A binder at this site has to handle two kinds of chemistry at once: a largely helical surface carries acidic side chains, which are costly to pull out of water without a partner, close beside aromatic and aliphatic ones. The target is a plasmid stabilization system protein from the Bacteroidota/Chlorobiota group, possibly a single domain of it, and the binder is a nanobody. All structures and binding effects described here are predicted by computation, not measured in a lab.

Target sequence: MNFSIVWSEFAESQLDEIYDYYCGEVGKEFAAKFVKGIINEPNKLLTTPFIGQEEELLKGRKIQYRYLVYKNYKLIYSVDLDNGLIRIADVFDTRQNPPKIRRNK

Starting nanobody: EVQLVESGGGLVQPGGSLRLSCAASGFTFSSRGMSWVRQAPGKGLEWIGRIRSNGDANYNPSLQSLVTISRDNSKNTLYLQMNSLRAEDTATYYCARPKFIGLEEYYWGQGTTVTVSS

Modelled complex:
Amino acid sequence: MNFSIVWSEFAESQLDEIYDYYCGEVGKEFAAKFVKGIINEPNKLLTTPFIGQEEELLKGRKIQYRYLVYKNYKLIYSVDLDNGLIRIADVFDTRQNPPKIRRNK
Amino acid sequence: EVQLVESGGGLVQPGGSLRLSCAASGFTFSSRGMSWVRQAPGKGLEWIGRIRSNGDANYNPSLQSLVTISRDNSKNTLYLQMNSLRAEDTATYYCARPKFIGLEEYYWGQGTTVTVSS
């Protein structure tokens, strides 16, 4: 099965926040490069969609979530087998409080 | 689908002021940063500035004294205020939203033309 990657609006807005954060902390060139790395990380899922670890903090939800890690960020995703989609639901700093991860229901 | 529609362009005398608008639809405007870009006749694209979802803006240093970017999230509208206009500010003005921030792919409007002339 051929998969496509779809980013939720929430995950896209998190990328804006990450970019703006690194623009302030380092600079525009670093921020663009860093965000490009996040955007490219899910490409490995196109051939191996279940390689990400199950997200234990989201167990018990109707959708089974998994994650990839890029630097200090988690990319939360699910596999939609019926539609051949990998749905990126959230991107967040792994140093954040675990209850904050549940914000993306 | 993402749609961006600019308006408010026209003929203005040197030293004049003009406010451009950009009506946005097809996405959650309040959660995304937006940019203004312009293209003078026969020239390449020139970045004007970017406004974050929270209203903070960053500007091209060469234009910073002439422009102010603002947004009204309740109206899904982006604004560009231009003051002390000069003939060199004659251009087509575009609002833009990146498909992904930090990449070179954008959603563009059709543009609105500003002509600064006596």
């Amino acid at each position: 099965m051929n998969f496509s990657i779809v980013w939720s609006e929430f995950a896209e807005s998190q990328l804006d926040e990450i970019y703006d954060y690194y623009c302030g902390e380092v600079g525009k060139e670093f921020a663009a490069k860093f965000v490009k790395g996040i955007i490219n990380e899910p490409n490995k899922l196109l051939t191996t969609p279940f390689i990400g670890q199950e997200e234990e903090l989201l167990k018990g939800r109707k959708i089974q979530y998994r994650y990839l890690v890029y630097k200090n960020y988690k990319l939360i995703y699910s596999v939609d087998l019926d539609n051949g989609l990998i749905r990126i639901a959230d991107v967040f700093d792994t140093r954040q409080n675990p209850p904050k991860i549940r914000r993306n229901k | 689908e993402v749609q961006l529609v600019e308006s408010g362009g026209g003929l203005v005398q040197p030293g004049g002021s003009l406010r451009l608008s950009c009506a946005a639809s097809g996405f959650t405007f309040s959660s995304r940063g937006m940019s203004w870009v312009r293209q003078a006749p026969g020239k390449g694209l020139e970045w004007i500035g970017r406004i974050r979802s929270n209203g903070d803006a960053n500007y091209n240093p060469s234009l910073q004294s002439l422009v102010t970017i603002s947004r009204d999230n309740s109206k899904n509208t982006l604004y560009l205020q231009m003051n002390s206009l000069r003939a060199e500010d004659t251009a087509t003005y575009y609002c833009a939203r990146p498909k992904f921030i930090g990449l070179e792919e954008y959603y563009w409007g059709q543009g609105t033309t500003v002509t600064v002339s006596s």

At the start, the binder's CDR1 hydrogen-bonds to target Glu9 through Thr28 and to target Asp16 through the Gly33 backbone. Binder Arg32 forms salt bridges with target Glu12 and Asp16, while Arg50 and Arg52 in CDR2 pair with target Asp20. CDR3 supplies nonpolar contacts through Phe100, Ile101 and Leu103. Every mutation below is in the binder, and each mutant is built on and compared with the best design so far.

With p.Arg50Asn, predicted affinity decreases sharply. Arg50 bridges to target Asp20, a job that the shorter, neutral asparagine cannot do. That loss is a plausible cause, though the mutant cannot be placed on the target reliably enough to read its contacts.

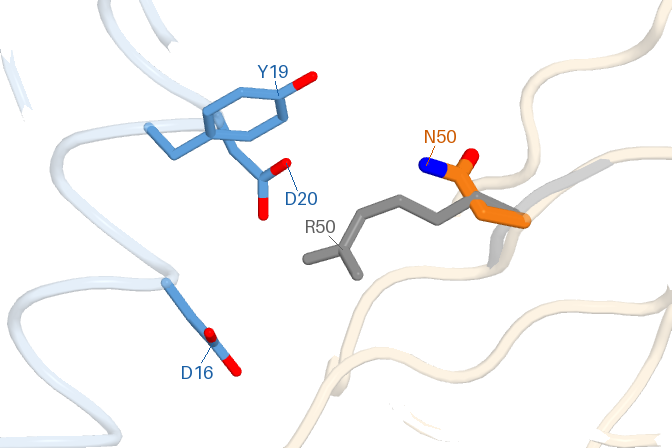
The p.Arg50Asn site, with the old side chain in gray, the new one in orange, and target Asp16, Tyr19 and Asp20 in blue. Only one of the repeated predictions is pictured each time, with dashes for its possible hydrogen bonds; the text counts only contacts that most of the models share.

The mutation p.Ile101Met is computed to be strongly unfavorable. Ile101 rests against target Leu15 and Tyr19, and with methionine no dependable binding mode emerges. Both are nonpolar, so the stiffer, branched shape of isoleucine may matter here.

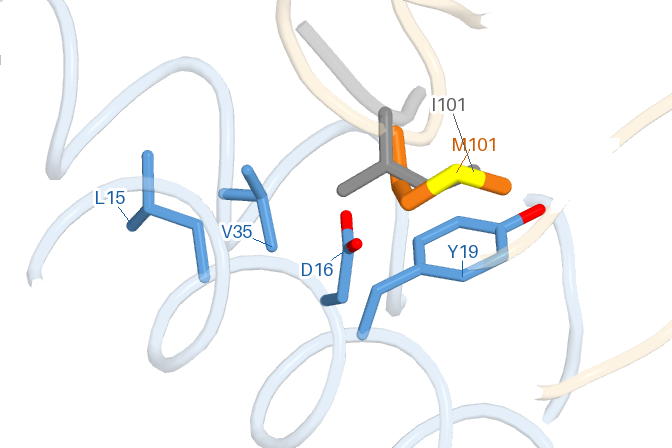
Binder p.Ile101Met beside target Leu15, Asp16, Tyr19 and Val35.

Predicted affinity also decreases steeply with p.Arg97Thr, in CDR3. Arg97 only grazes target Glu12, and the mutant's placement is uncertain, so the contacts do not explain a loss this large. The arginine might contribute through its charge or by supporting the loop.

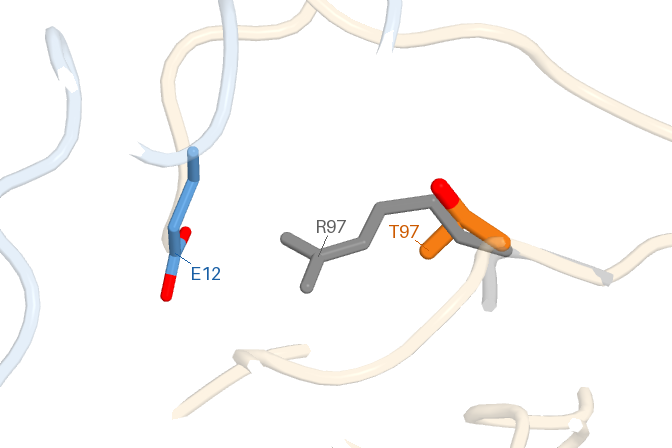
Binder p.Arg97Thr with target Glu12.

For p.Arg32Ile, the result is a large decrease in predicted affinity. Arg32 lies along target Glu12, Ser13 and Asp16 and pairs with both acids. Isoleucine yields no convincing complex, perhaps because it has neither the charge nor the reach to cover that stretch of helix.

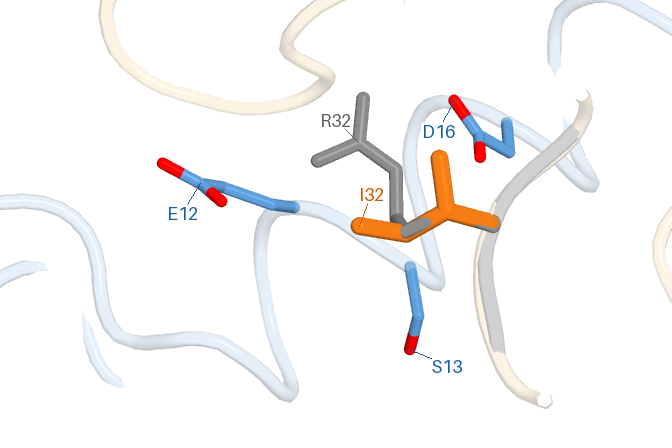
The p.Arg32Ile site facing target Glu12, Ser13 and Asp16.

The mutant p.Ile101Leu is computed to be highly unfavorable. Leucine merely moves the branch point of the side chain that meets target Leu15 and Tyr19, yet the binder's position becomes uncertain. As with methionine, this suggests a sensitivity to shape in this design.

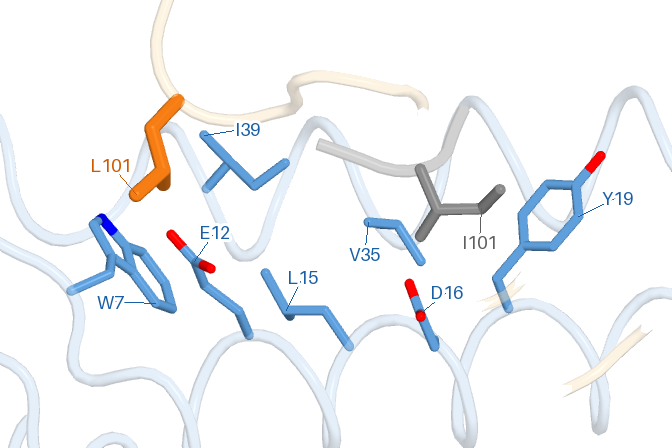
Binder p.Ile101Leu among target residues including Trp7, Leu15, Tyr19 and Ile39.

Combining p.Arg32Asp/p.Arg97Gln/p.Phe100Val/p.Leu103Val decreases predicted affinity greatly. An acid replaces the partner of target Glu12 and Asp16, a second positive charge disappears, and two side chains that touch target Ile39 shrink. No reliable complex results, and the blame cannot be divided among the four.

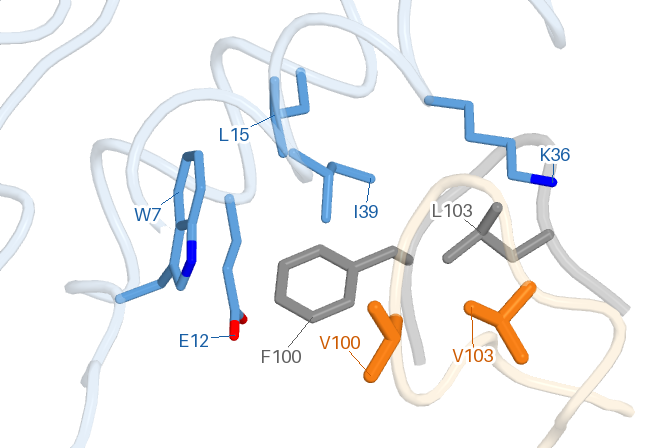
The p.Phe100Val/p.Leu103Val mutations with target Trp7, Glu12, Leu15, Lys36 and Ile39.

With p.Phe100Ile, predicted affinity increases. Isoleucine keeps the ring's contacts with target Trp7, Glu12 and Ile39 but gives up Leu15, and binder Leu103 loses target Lys36. Lost contacts do not explain a gain, though a smaller side chain may sit more easily in the loop. This mutation is carried forward.

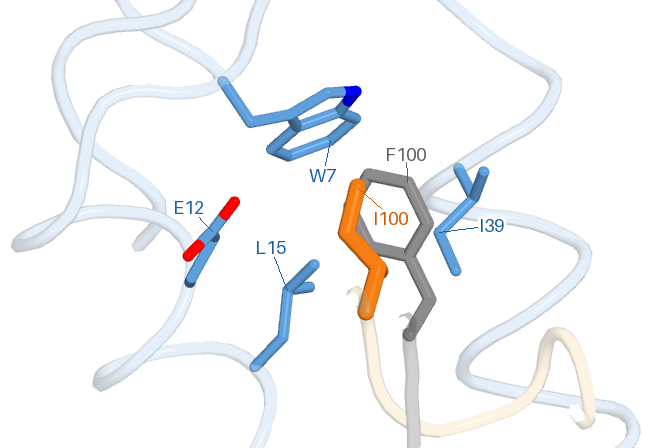
Binder p.Phe100Ile next to target Trp7, Glu12, Leu15 and Ile39.

The set p.Arg32Phe/p.Arg52Lys/p.Ile101Leu/p.Glu105Lys is computed to be very unfavorable. Phe32 lies against target Glu9, Glu12 and Ser13, and Lys52 touches target Asp20, but the salt bridges of both former arginines are gone. The binder also shifts: Leu101 takes over target Trp7 and Ile39, Ile100 moves to target Leu15, Asp16 and Tyr19, and Leu103 loses target Ile39. Position 105 makes no lasting contact with either side chain. The missing salt bridges may be responsible, but no mutation is isolated here.

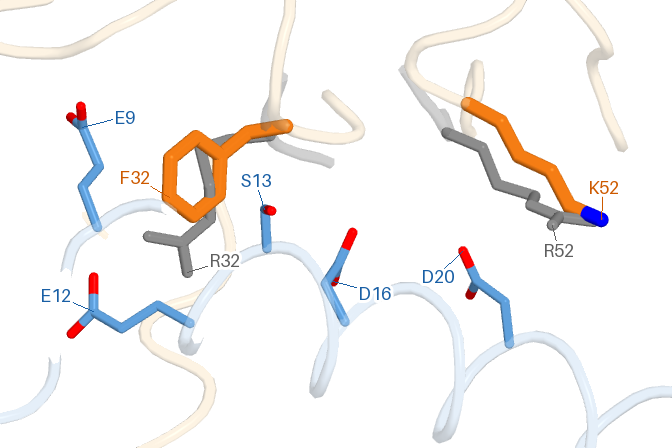
The p.Arg32Phe/p.Arg52Lys mutations with target Glu9, Glu12, Ser13, Asp16 and Asp20.

Tried alone beside Ile100, p.Ile101Leu again brings a large decrease in predicted affinity. Ile101 still faces target Leu15 and Tyr19 in the best design so far, and the leucine mutant has no well-defined placement. The smaller neighbor apparently is not enough to accommodate it.

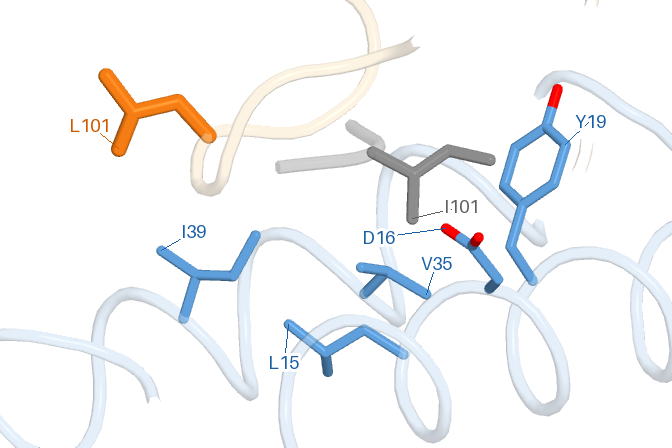
Binder p.Ile101Leu near target Leu15, Asp16, Tyr19, Val35 and Ile39.

On its own, p.Arg32Phe is computed to be unfavorable. The ring covers target Glu9, Glu12 and Ser13 but forfeits the salt bridges to Glu12 and Asp16, and binder Arg52 loses its bridge to target Asp20. The new packing probably fails to repay the lost charge pairing.

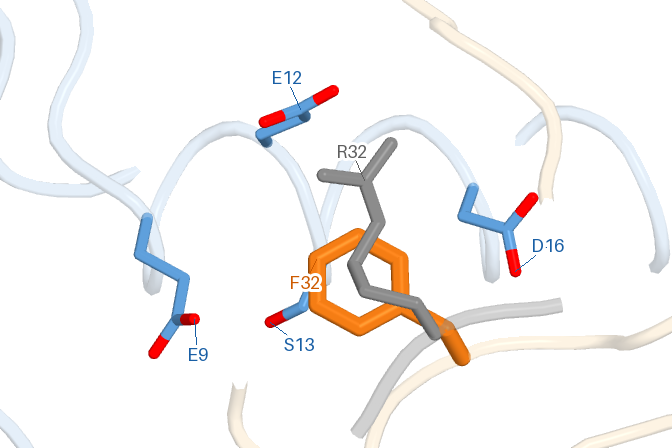
The p.Arg32Phe site with target Glu9, Glu12, Ser13 and Asp16.

Predicted affinity increases with p.Pro98Arg. This CDR3 proline makes no consistent contact, whereas arginine bridges target Asp16 and Asp20, one helical turn apart, and leans on target Tyr19. That pairing likely drives the gain, even though binder Arg52 gives up its own bridge to Asp20. Binder Ile100 moves from target Trp7 and Ile39 to Leu15, Asp16 and Tyr19, and binder Ile101 now covers the patch it leaves. The best design so far becomes p.Pro98Arg/p.Phe100Ile.

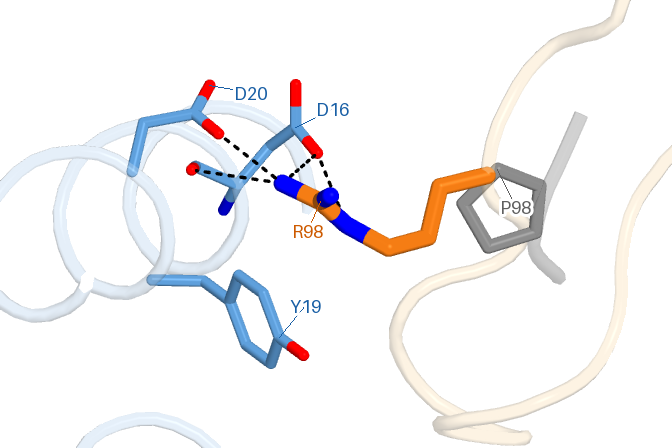
Binder p.Pro98Arg alongside target Asp16, Tyr19 and Asp20.

The mutant p.Thr28Lys/p.Arg50Glu/p.Leu103Lys/p.Glu104Leu shows a steep decrease in predicted affinity. Beforehand, Thr28 hydrogen-bonds to target Glu9, Arg50 bridges target Asp16 and Asp20, Leu103 nestles among target Tyr19, Ala32, Val35, Lys36 and Ile39, and Glu104 has no stable partner. Afterward, no trustworthy complex is found. An acid facing acids and a charge on a mostly nonpolar patch are both reasonable suspects.

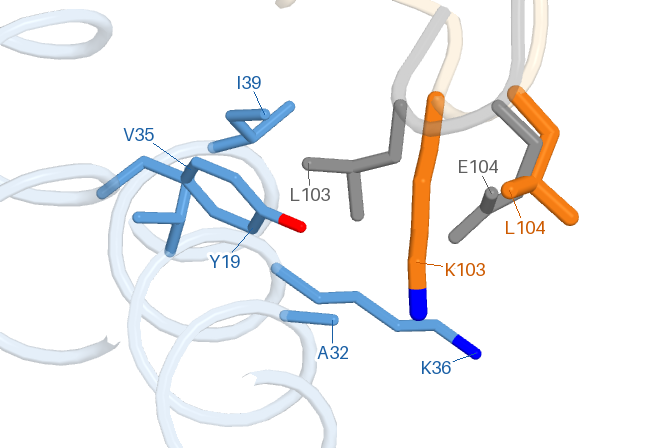
The p.Leu103Lys/p.Glu104Leu mutations with target Tyr19, Ala32, Val35, Lys36 and Ile39.

Repeating p.Arg32Phe with Arg98 present leaves predicted affinity essentially unchanged. The ring again trades salt bridges for packing, here against target Glu9, Glu12, Ser13 and Asp16. This time binder Arg97 picks up Glu12, while binder Arg50 and Arg98 already serve Asp16, which may be why the earlier penalty disappears. The mutation is not kept.

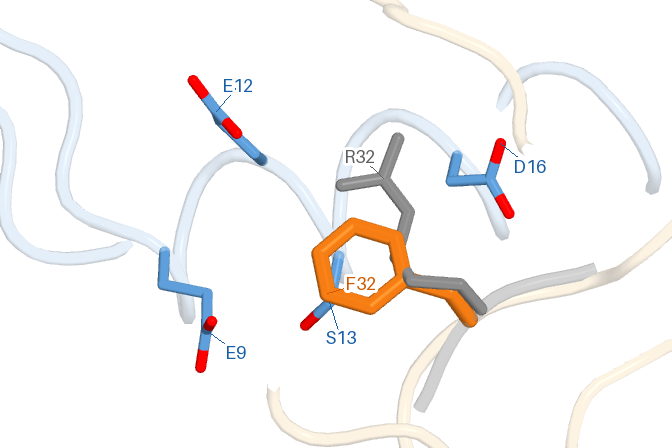
Binder p.Arg32Phe opposite target Glu9, Glu12, Ser13 and Asp16.

Together, p.Ser31Gln/p.Arg50Asn/p.Arg52Lys/p.Arg98Tyr are computed to be strongly unfavorable. Ser31 only brushes target Ser13 and Glu17, and Arg52 rests on target Asp20, but Arg50 and Arg98 each bridge both Asp16 and Asp20. Removing those two charges is the likeliest cause, although the mutant's geometry is too uncertain to check.

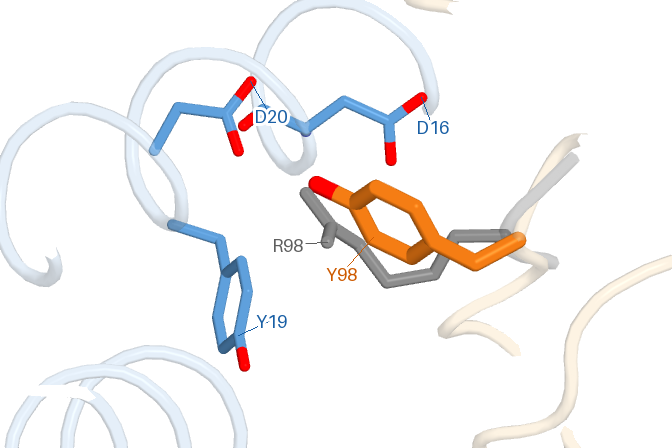
The p.Arg98Tyr mutation with target Asp16, Tyr19 and Asp20.

With p.Ser31Tyr/p.Arg32Phe/p.Arg52Lys/p.Ile101Leu, predicted affinity increases, and all four mutations are kept. In CDR1, Tyr31 replaces a glancing contact with packing against target Glu9, Phe10 and Ser13. Phe32 covers target Glu9, Glu12 and Ser13, with binder Arg97 again taking up the Glu12 salt bridge. Lys52 stays on target Asp20, and Leu101 retains target Trp7, Glu12 and Ile39. Elsewhere, Ile100 loses target Asp16 and Leu103 loses target Tyr19.

Tyr31 is a tempting explanation, but it is never tested alone. Leucine may be tolerated now because position 101 already faces target Trp7 in a design containing Arg98. Facing that patch is not sufficient by itself, since Leu101 also sits there in the unfavorable mutant carrying p.Glu105Lys.

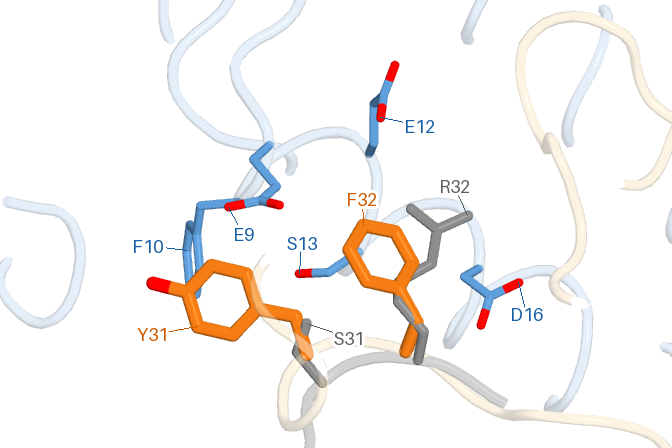
The p.Ser31Tyr/p.Arg32Phe mutations with target Glu9, Phe10, Glu12, Ser13 and Asp16.

Introducing p.Phe27Asp in CDR1 decreases predicted affinity sharply. Phe27 hardly reaches target Glu9, and aspartate makes no persistent contact, so the effect looks indirect. Binder Thr28 gains packing against Glu9 but loses its backbone hydrogen bond to it, Tyr31 loses Glu9, and Leu103 loses target Ile39. The ring may brace CDR1, and an added acid may also be repelled by this surface.

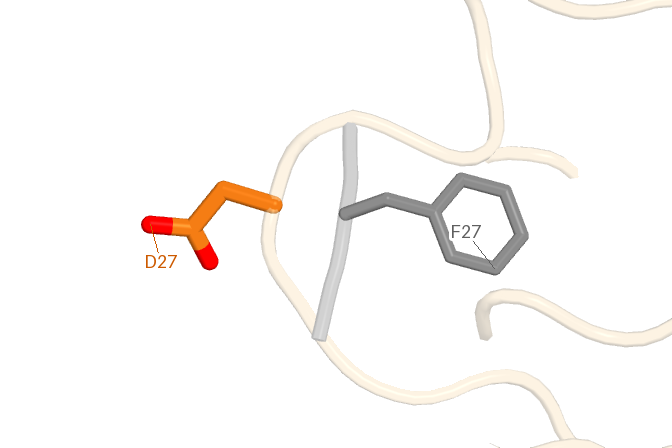
A close-up of binder p.Phe27Asp.

The best design overall is p.Ser31Tyr/p.Arg32Phe/p.Arg52Lys/p.Pro98Arg/p.Phe100Ile/p.Ile101Leu, with a confidently modelled interface and a predicted affinity far above that of the start.

Its sequence: EVQLVESGGGLVQPGGSLRLSCAASGFTFSYFGMSWVRQAPGKGLEWIGRIKSNGDANYNPSLQSLVTISRDNSKNTLYLQMNSLRAEDTATYYCARRKILGLEEYYWGQGTTVTVSS

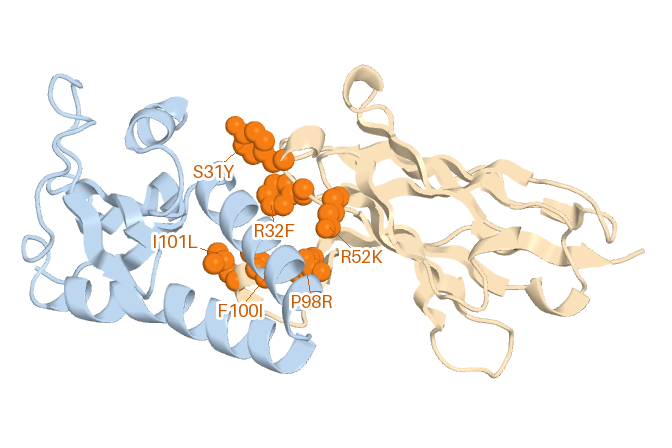
The final complex, with the target in pale blue, the binder in pale orange and the side chains that differ from the start as orange spheres.

The predictions favor a binder that gives the target's acidic helix arginine partners: Arg50 and Arg98 for target Asp16 and Asp20, and Arg97 for target Glu12. Hydrogen bonds from binder Thr28 and the Gly33 backbone accompany them, as does a salt bridge from binder Glu104 to target Lys28. Once the acids are paired, aromatic side chains at binder positions 31 and 32 can cover the helix from Glu9 to Ser13, and lysine is acceptable at 52, at least in combination. Branched aliphatic residues at binder positions 100, 101 and 103 suit the patch formed by target Trp7, Leu15, Tyr19, Val35 and Ile39, with the choice of isoleucine or leucine at 101 depending on the rest of the design.

The predictions argue against removing an arginine before its acid has other partners, and against replacing binder Phe27 with an acid, however little it touches. On the weaker evidence of combined mutants, they also discourage acids at binder positions 32 and 50 and a charge at 103.